# Changes to a minibinder against DNA polymerase III subunit chi

The target was DNA polymerase III subunit chi from Thermithiobacillus: MAEATFYQLAETLSEEGRQLQAICRVIQKVYQVTGGAGVLCASAEAARTLDDLLWTFNQGSFVPHGLAPSDEPVCLATEVQALPPRRVLVLTVPTLPDDLAGFERVVDFILPDPEAVKAARRRYRALASRGYSLTLHPLPA

The starting design was a 66-residue minibinder: MNEKEIKKEVLLMMKAGEPYEKIVAFIDKWLAEKIKEHGPDAEPYKEIYQALLKEARIYQAKKEAQ

Co-folded model of the target and the binder:
């Protein structure tokens, strides 16, 4: 059964920079545990921001990554089709893509803003209807 | 050379198949330069160094397993 994990960001993570750092911590965990990830970003600008931050978000971090096309263990793209084969898909987009084929596990985030919560509920329901086993974890500051 | 630059350069050396000893010598030299530049404020660079050294050891272990 395919699995989906939703990380619920703490209410105190209200600033975008802090939210992105928390997302980077999860991407690092995915890399360390599974060896890599495909990361879907909402725009080219969002992808470039996350690309830069993944180098420096934690002084002790080493998360080899690149913007698609890339053979790095962690690959960032704006289209699912541009991602290389990986076991885990990390979603940083508001709307669930129609095609999730090829990934064993989905990782998603719930930002504390009320509109982001509504969007995340739509993604949660869509994944549930597709037969995903869903888990919710807190993501502290 | 800042944190992003040293991390990217070490990754490039690994992809090129550079010997473990050359990678360690490179990050040793980088840290020495940062200690000289920053003195008592060099602690963040020591943390980056320890992370890079850990990654170099993983790289060495993978090469030896081949």
């Amino acid at each position: 059964m395919a699995e989906a994990t939703f990380y619920q960001l703490a209410e105190t993570l209200s600033e975008e920079g802090r939210q992105l750092q928390a997302i980077c911590r999860v991407i690092q965990k995915v890399y360390q545990v599974t060896g890599g990830a495909g990361v879907l970003c909402a725009s080219a600008e969002a992808a470039r921001t996350l690309d830069d931050l993944l180098w420096t978000f934690n002084q002790g971090s080493f998360v080899p990554h690149g913007l698609a096309p890339s053979d790095e263990p962690v690959c960032l793209a704006t289209e699912v089709q541009a991602l290389p084969p990986r076991r885990v898909l990390v979603l940083t987009v508001p709307t669930l893509p129609d095609d999730l084929a090829g990934f064993e596990r989905v990782v998603d985030f719930i930002l504390p803003d009320p509109e982001a919560v509504k969007a995340a509920r739509r993604r949660y329901r869509a994944l549930a209807s597709r037969g995903y086993s869903l888990t919710l974890h807190p993501l502290p500051a | 050379m800042n944190e992003k630059e040293i991390k990217k350069e070490v990754l490039l050396m690994m992809k090129a198949g550079e010997p473990y000893e050359k990678i360690v010598a490179f990050i040793d030299k980088w840290l020495a330069e940062k200690i000289k530049e920053h003195g008592p404020d060099a602690e963040p660079y020591k943390e980056i160094y320890q992370a890079l050294l850990k990654e170099a050891r993983i790289y060495q272990a993978k090469k030896e397993a081949q």

All structures and effects on binding were predicted by computer, and none was measured.

1. K15R in the binder's first helix and E55Q in its third together ranked higher than the starting design. K15 had made salt bridges with target D71 and E72, whereas R15 paired with E72 alone. Binder residue 55 lay against target F62 as either glutamate or glutamine. Arginine's broad, charged tip may have suited E72 better, or a neutral side chain may have suited the aromatic ring, but this trial could not separate the two. Both changes entered the running best.

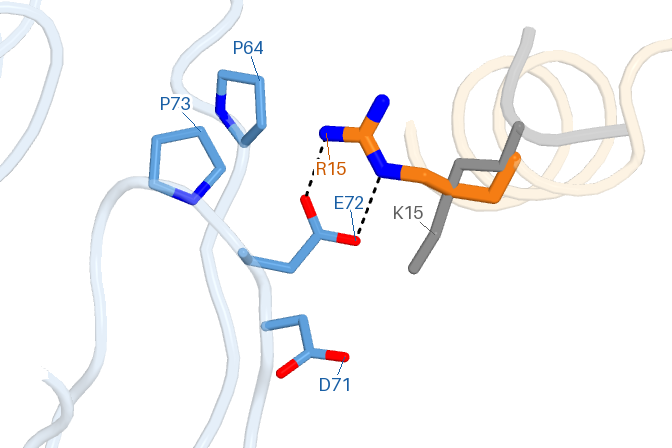
K15R beside target D71 and E72, with the old side chain in gray, the new one in orange and target residues in blue. Each close-up shows one of several predicted models, with close polar atoms joined by dashes; only those that persist from model to model count as bonds in the text.

2. R15H was expected to reduce affinity relative to the running best. Histidine still reached target E72, but with a hydrogen bond in place of the salt bridge, and binder L11 lost its contact with target W55. Histidine is shorter than arginine and mostly uncharged at neutral pH, so it was probably a poorer partner for this acidic loop. R15 stayed.

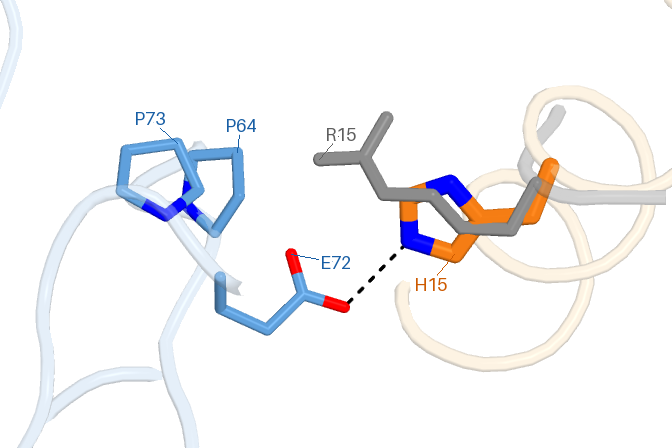
R15H with target P64, E72 and P73.

3. With E47L, in the third helix, the design ranked higher. Both glutamate and leucine only grazed target Q59, so the contacts did not explain the gain. Removing a negative charge near an acidic target, or adding a good helix former, might have helped. L47 was carried forward.

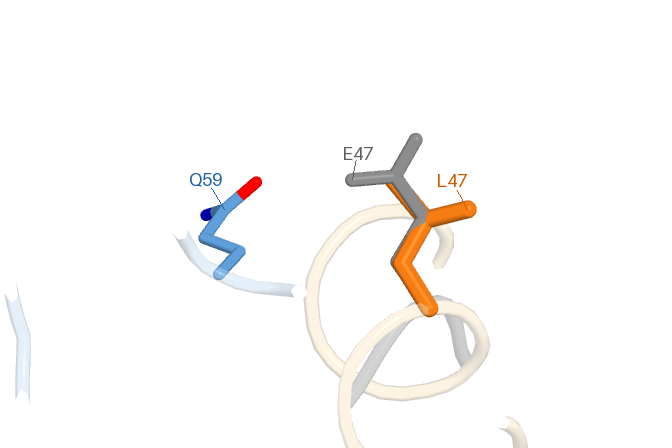
E47L near target Q59.

4. E3Q, near the start of the first helix, was expected to enhance affinity. The glutamate had rested against target T56 and Q59, while the glutamine kept only T56. Because the two side chains are nearly the same size and no contact was added, the benefit may have come from shedding a negative charge near the target helix that carries D52. Q3 joined the running best.

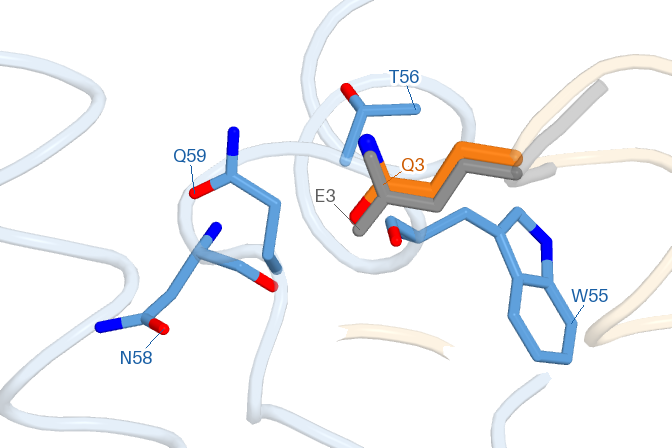
E3Q with target W55, T56, N58 and Q59.

5. Y49A, in the third helix, left the ranking essentially unchanged. Neither tyrosine nor alanine made lasting contact with the target. Elsewhere, binder K7 gained a hydrogen bond to target S61 and stopped packing against F62, with no evident net effect. The large ring appeared dispensable for the modelled interface, but the change was not kept.

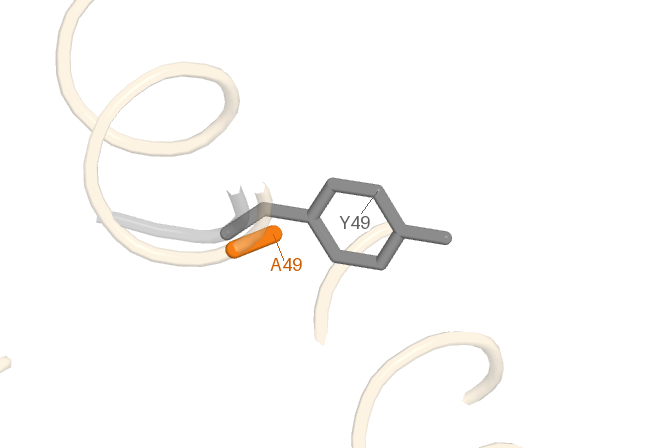
Y49A, with no target residue near enough to be drawn.

6. Q3R, K7Y and L11F, made together along the first helix, ranked far lower. In the running best, Q3 touched target T56, and L11 nestled among target W55, F62 and P64. K7 lay against W55 and F62 and hydrogen-bonded to the target backbone at W55, N58, Q59 and S61. The variant could not be placed reliably on the target, so its contacts were unknown. Bulky rings may have disrupted a closely fitted patch, although no single change could be blamed. None was retained.

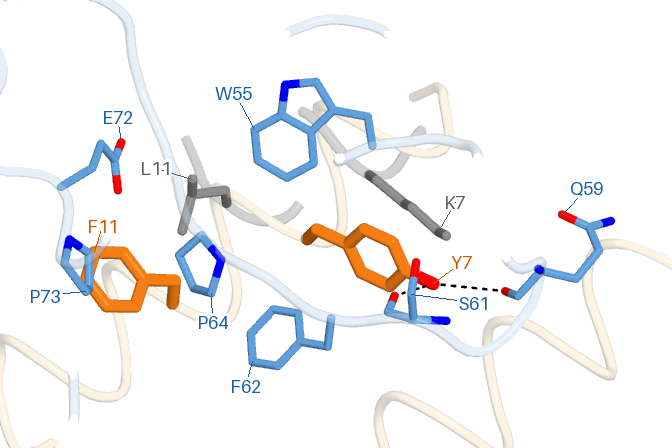
K7Y and L11F among target residues including W55, S61, F62 and P64.

7. E43G ranked about level with the running best. This third-helix position had no persistent contact with the target before or after, and the only addition was binder Q3 brushing target Q59. Glycine tends to loosen a helix, but any such cost did not show here. The running best kept E43.

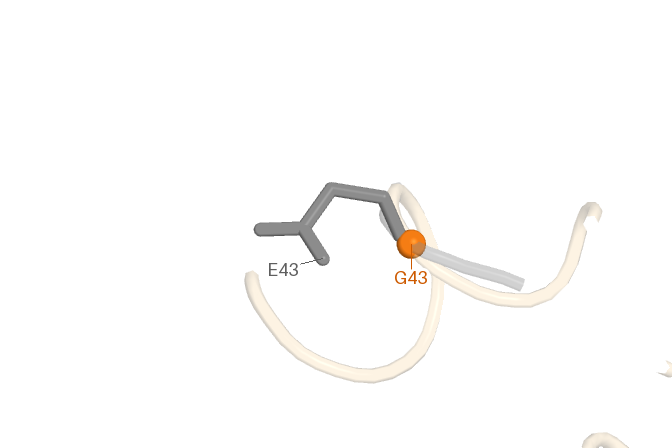
E43G, with no target residue within drawing distance.

8. A large reduction in affinity was expected from R15F. Arginine had formed the salt bridge with target E72, and with phenylalanine the prediction gave no dependable arrangement of the two proteins. Taken with the histidine result, this suggested an order of preference beside the acidic loop: a positive charge first, a neutral hydrogen-bonding group next, and a nonpolar ring last. Arginine remained in place.

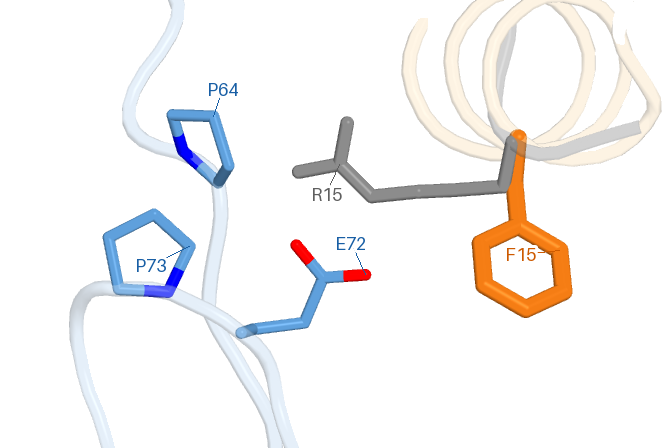
R15F laid onto the earlier design's pose, with target P64, E72 and P73.

9. The K7L variant ranked far lower. Leucine still touched target W55, but it gave up lysine's contact with F62 and the hydrogen bonds to the backbone of W55, N58, Q59 and S61. Binder L52 also came away from target F62, and a new hydrogen bond from binder Q3 to the backbone of target N58 did not compensate. Lysine probably fitted because its long stem could pass the aromatic rings and deliver an ammonium group to the carbonyl oxygens of the loop. Leucine offers only hydrocarbon, and K7 was kept.

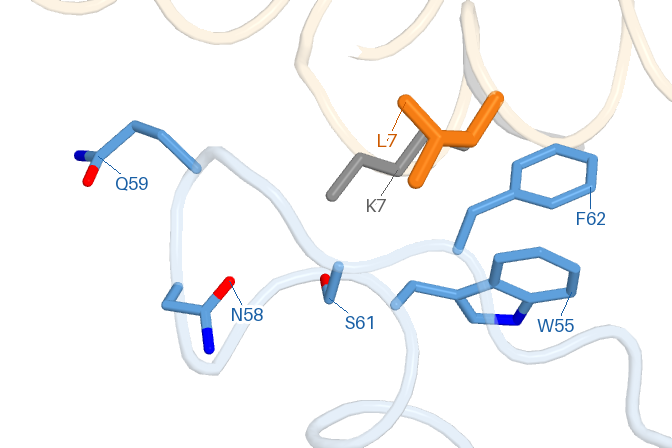
K7L with target W55, N58, Q59, S61 and F62.

10. Pairing P44A with L47M in the third helix made no appreciable difference to the ranking. Both positions stayed at the fringe of target Q59, with only glancing contact from the old or new side chains. This edge of the interface seemed tolerant of swaps among nonpolar residues, though opposing effects could have cancelled. P44 and L47 remained.

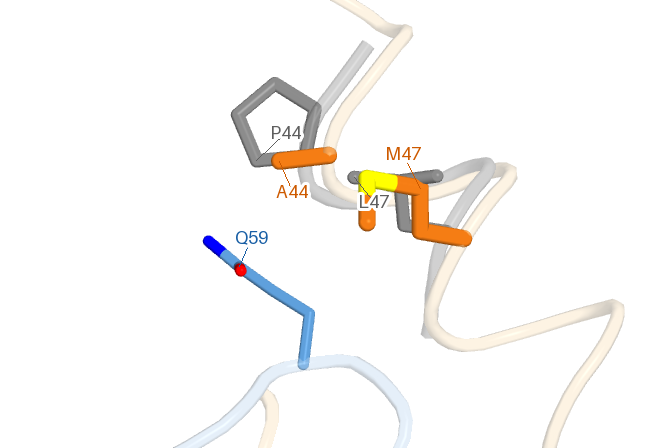
P44A and L47M near target Q59.

11. Q55E, which restored the starting residue, was expected to leave affinity about the same. Either side chain rested on target F62, so charge seemed to matter little there. By testing binder position 55 alone, albeit in a later background, this trial suggested that K15R had supplied most of the gain in trial 1. The running best retained Q55.

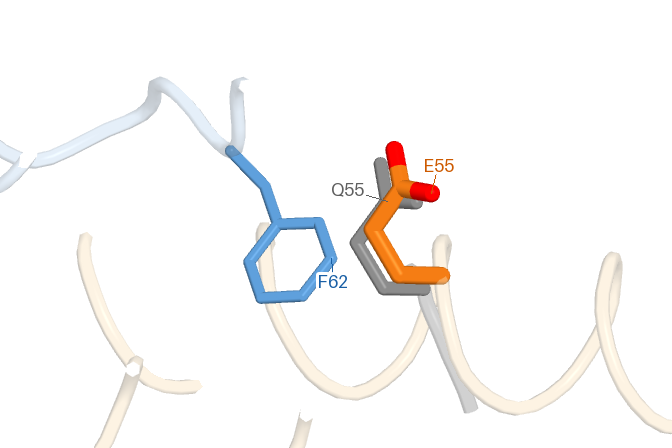
Q55E beside target F62.

12. K4Y, in the first helix, was expected to reduce affinity sharply. Lysine had formed a salt bridge with target D52 while lying against W55. Tyrosine hydrogen-bonded to D52 and packed against D52, W55 and T56, so it touched more of the target helix but lost the charge pair. The likely lesson was that extra packing could not replace a positive charge opposite D52. The change was dropped.

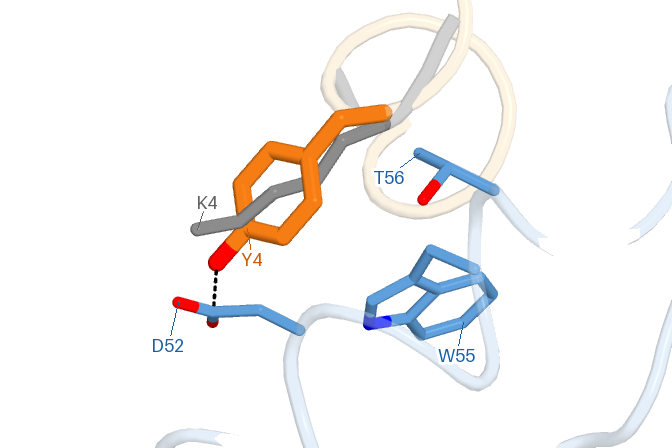
K4Y with target D52, W55 and T56.

13. The combination of Q3T, L11D and P44T ranked lower. T3 no longer held a contact with target T56, while T44 settled against target Q59. D11 still touched target W55 and F62, but lost P64 and brought its negative charge close to E72. Nearby, binder V10 gained contact with F62 as K7 lost it, and R15 added a salt bridge with target D71 and packing against E72. A carboxylate on a hydrophobic patch beside another acid was a plausible cause of the decline, but the trial did not isolate it. All three changes were discarded.

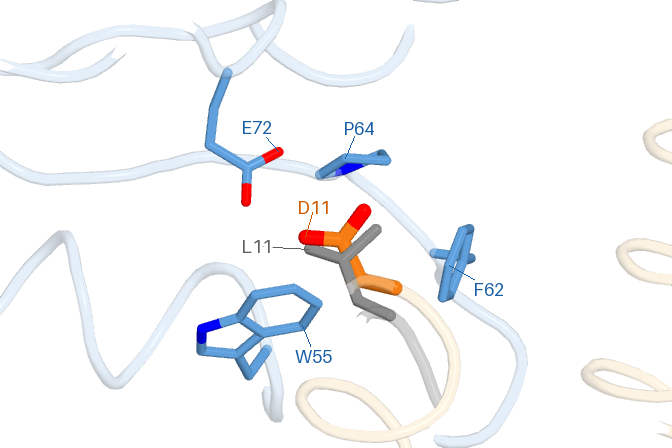
L11D with target W55, F62, P64 and E72.

14. With K7V, the binder ranked far below the running best. No trustworthy bound structure emerged, so there were no new contacts to compare. Valine is short, branches close to the main chain and favors helices less than lysine does, and its side chain cannot donate hydrogen bonds. As with leucine, losing lysine's hold on the target backbone between W55 and S61 was the likeliest explanation. K7 stayed.

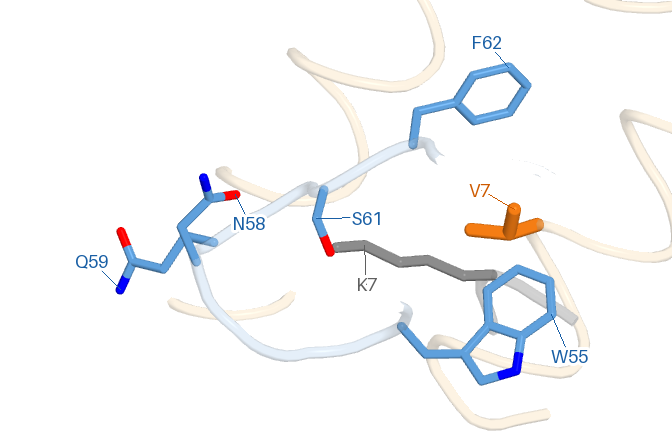
K7V with target W55, N58, Q59, S61 and F62.

15. L11F on its own was expected to reduce affinity greatly. Phenylalanine kept leucine's contacts with target F62 and P64, but left W55 and reached toward E72 and P73. Binder K7 meanwhile gained a hydrogen bond to target S61. Hydrophobicity alone was apparently not enough, and leucine's smaller, branched shape probably fitted the patch better than a flat ring did. This change could also have contributed to the outcome of trial 6. L11 was retained.

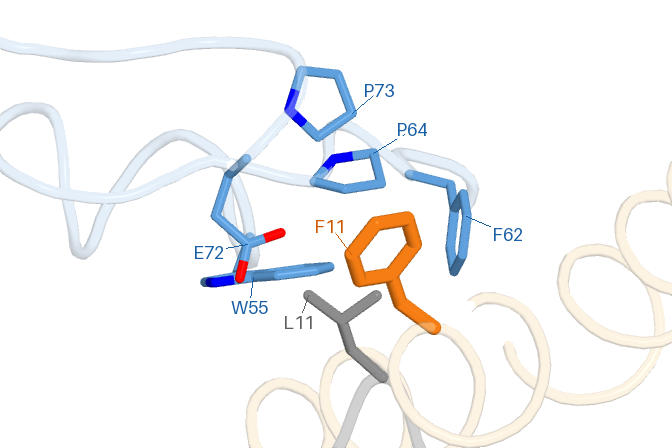
L11F with target W55, F62, P64, E72 and P73.

16. P19A in a binder loop, together with I48T and L52A in the third helix, ranked higher. Position 19 had no sustained target contact either way. Where I48 had simply leaned on target Q59, T48 hydrogen-bonded to its backbone, and the two main chains also formed a hydrogen bond. A52 kept the contact with target F62 despite its smaller size. In the first helix, Q3 traded target T56 for a hydrogen bond to Q59, K4 picked up T56, V10 met F62, and K7 lost its bond to the Q59 backbone. Smaller side chains may have let the third helix sit closer to the target loop, though no single change could be credited. All three were carried forward.

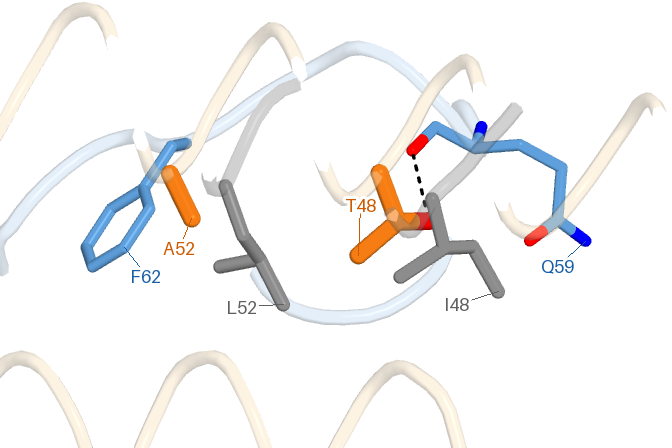
I48T and L52A with target Q59 and F62.

17. Introducing K7I, A51L and A52V gave a design that ranked far lower. Beforehand, K7 had bonded to the backbone of target W55, N58 and S61, A51 had sat against G60 and S61, and A52 against F62. The variant's position on the target was too uncertain to assign contacts. Given the leucine and valine results, losing K7 could have been enough. Larger residues at binder positions 51 and 52 might also have crowded the loop, but that was not tested separately. The running best stood.

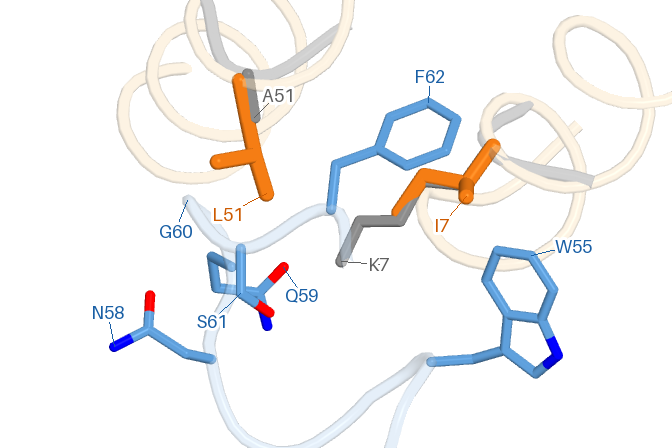
K7I and A51L laid onto the earlier design's pose, with target W55, N58, Q59, G60, S61 and F62.

The best design overall came from trial 16 and carried E3Q, K15R, P19A, E47L, I48T, L52A and E55Q. It ranked far higher than the starting design, and its interface was predicted with confidence.

Its sequence was: MNQKEIKKEVLLMMRAGEAYEKIVAFIDKWLAEKIKEHGPDAEPYKLTYQAALKQARIYQAKKEAQ

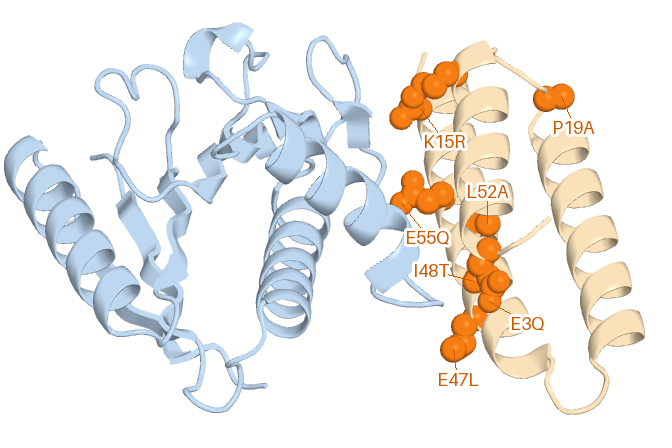
The whole final complex, with the target in pale blue, the binder in pale orange and side chains that differ from the start as orange spheres.

Against this target, the predictions favored an interface carried by binder positions 4, 7, 11 and 15, along one face of the first helix. Position 4 called for a positive charge opposite target D52. Position 7 called for lysine, with its stem against target W55 and F62 and its tip bonded to the backbone of W55, N58 and S61. Leucine suited position 11, on the hydrophobic patch formed by target W55, F62 and P64. Position 15 favored a positive partner for target E72, probably arginine over lysine.

On the third helix, the predictions favored small residues facing the target loop from Q59 to F62, namely T48, A51 and A52, although the evidence supported them only as a group. Neutral residues did better than glutamate at binder positions 3 and 47, while positions 43, 49 and 55 tolerated the changes tried. The things to avoid were hydrophobic or aromatic replacements for K7, loss of positive charge at position 4 or 15, and a bulky ring or, less certainly, an acid at position 11.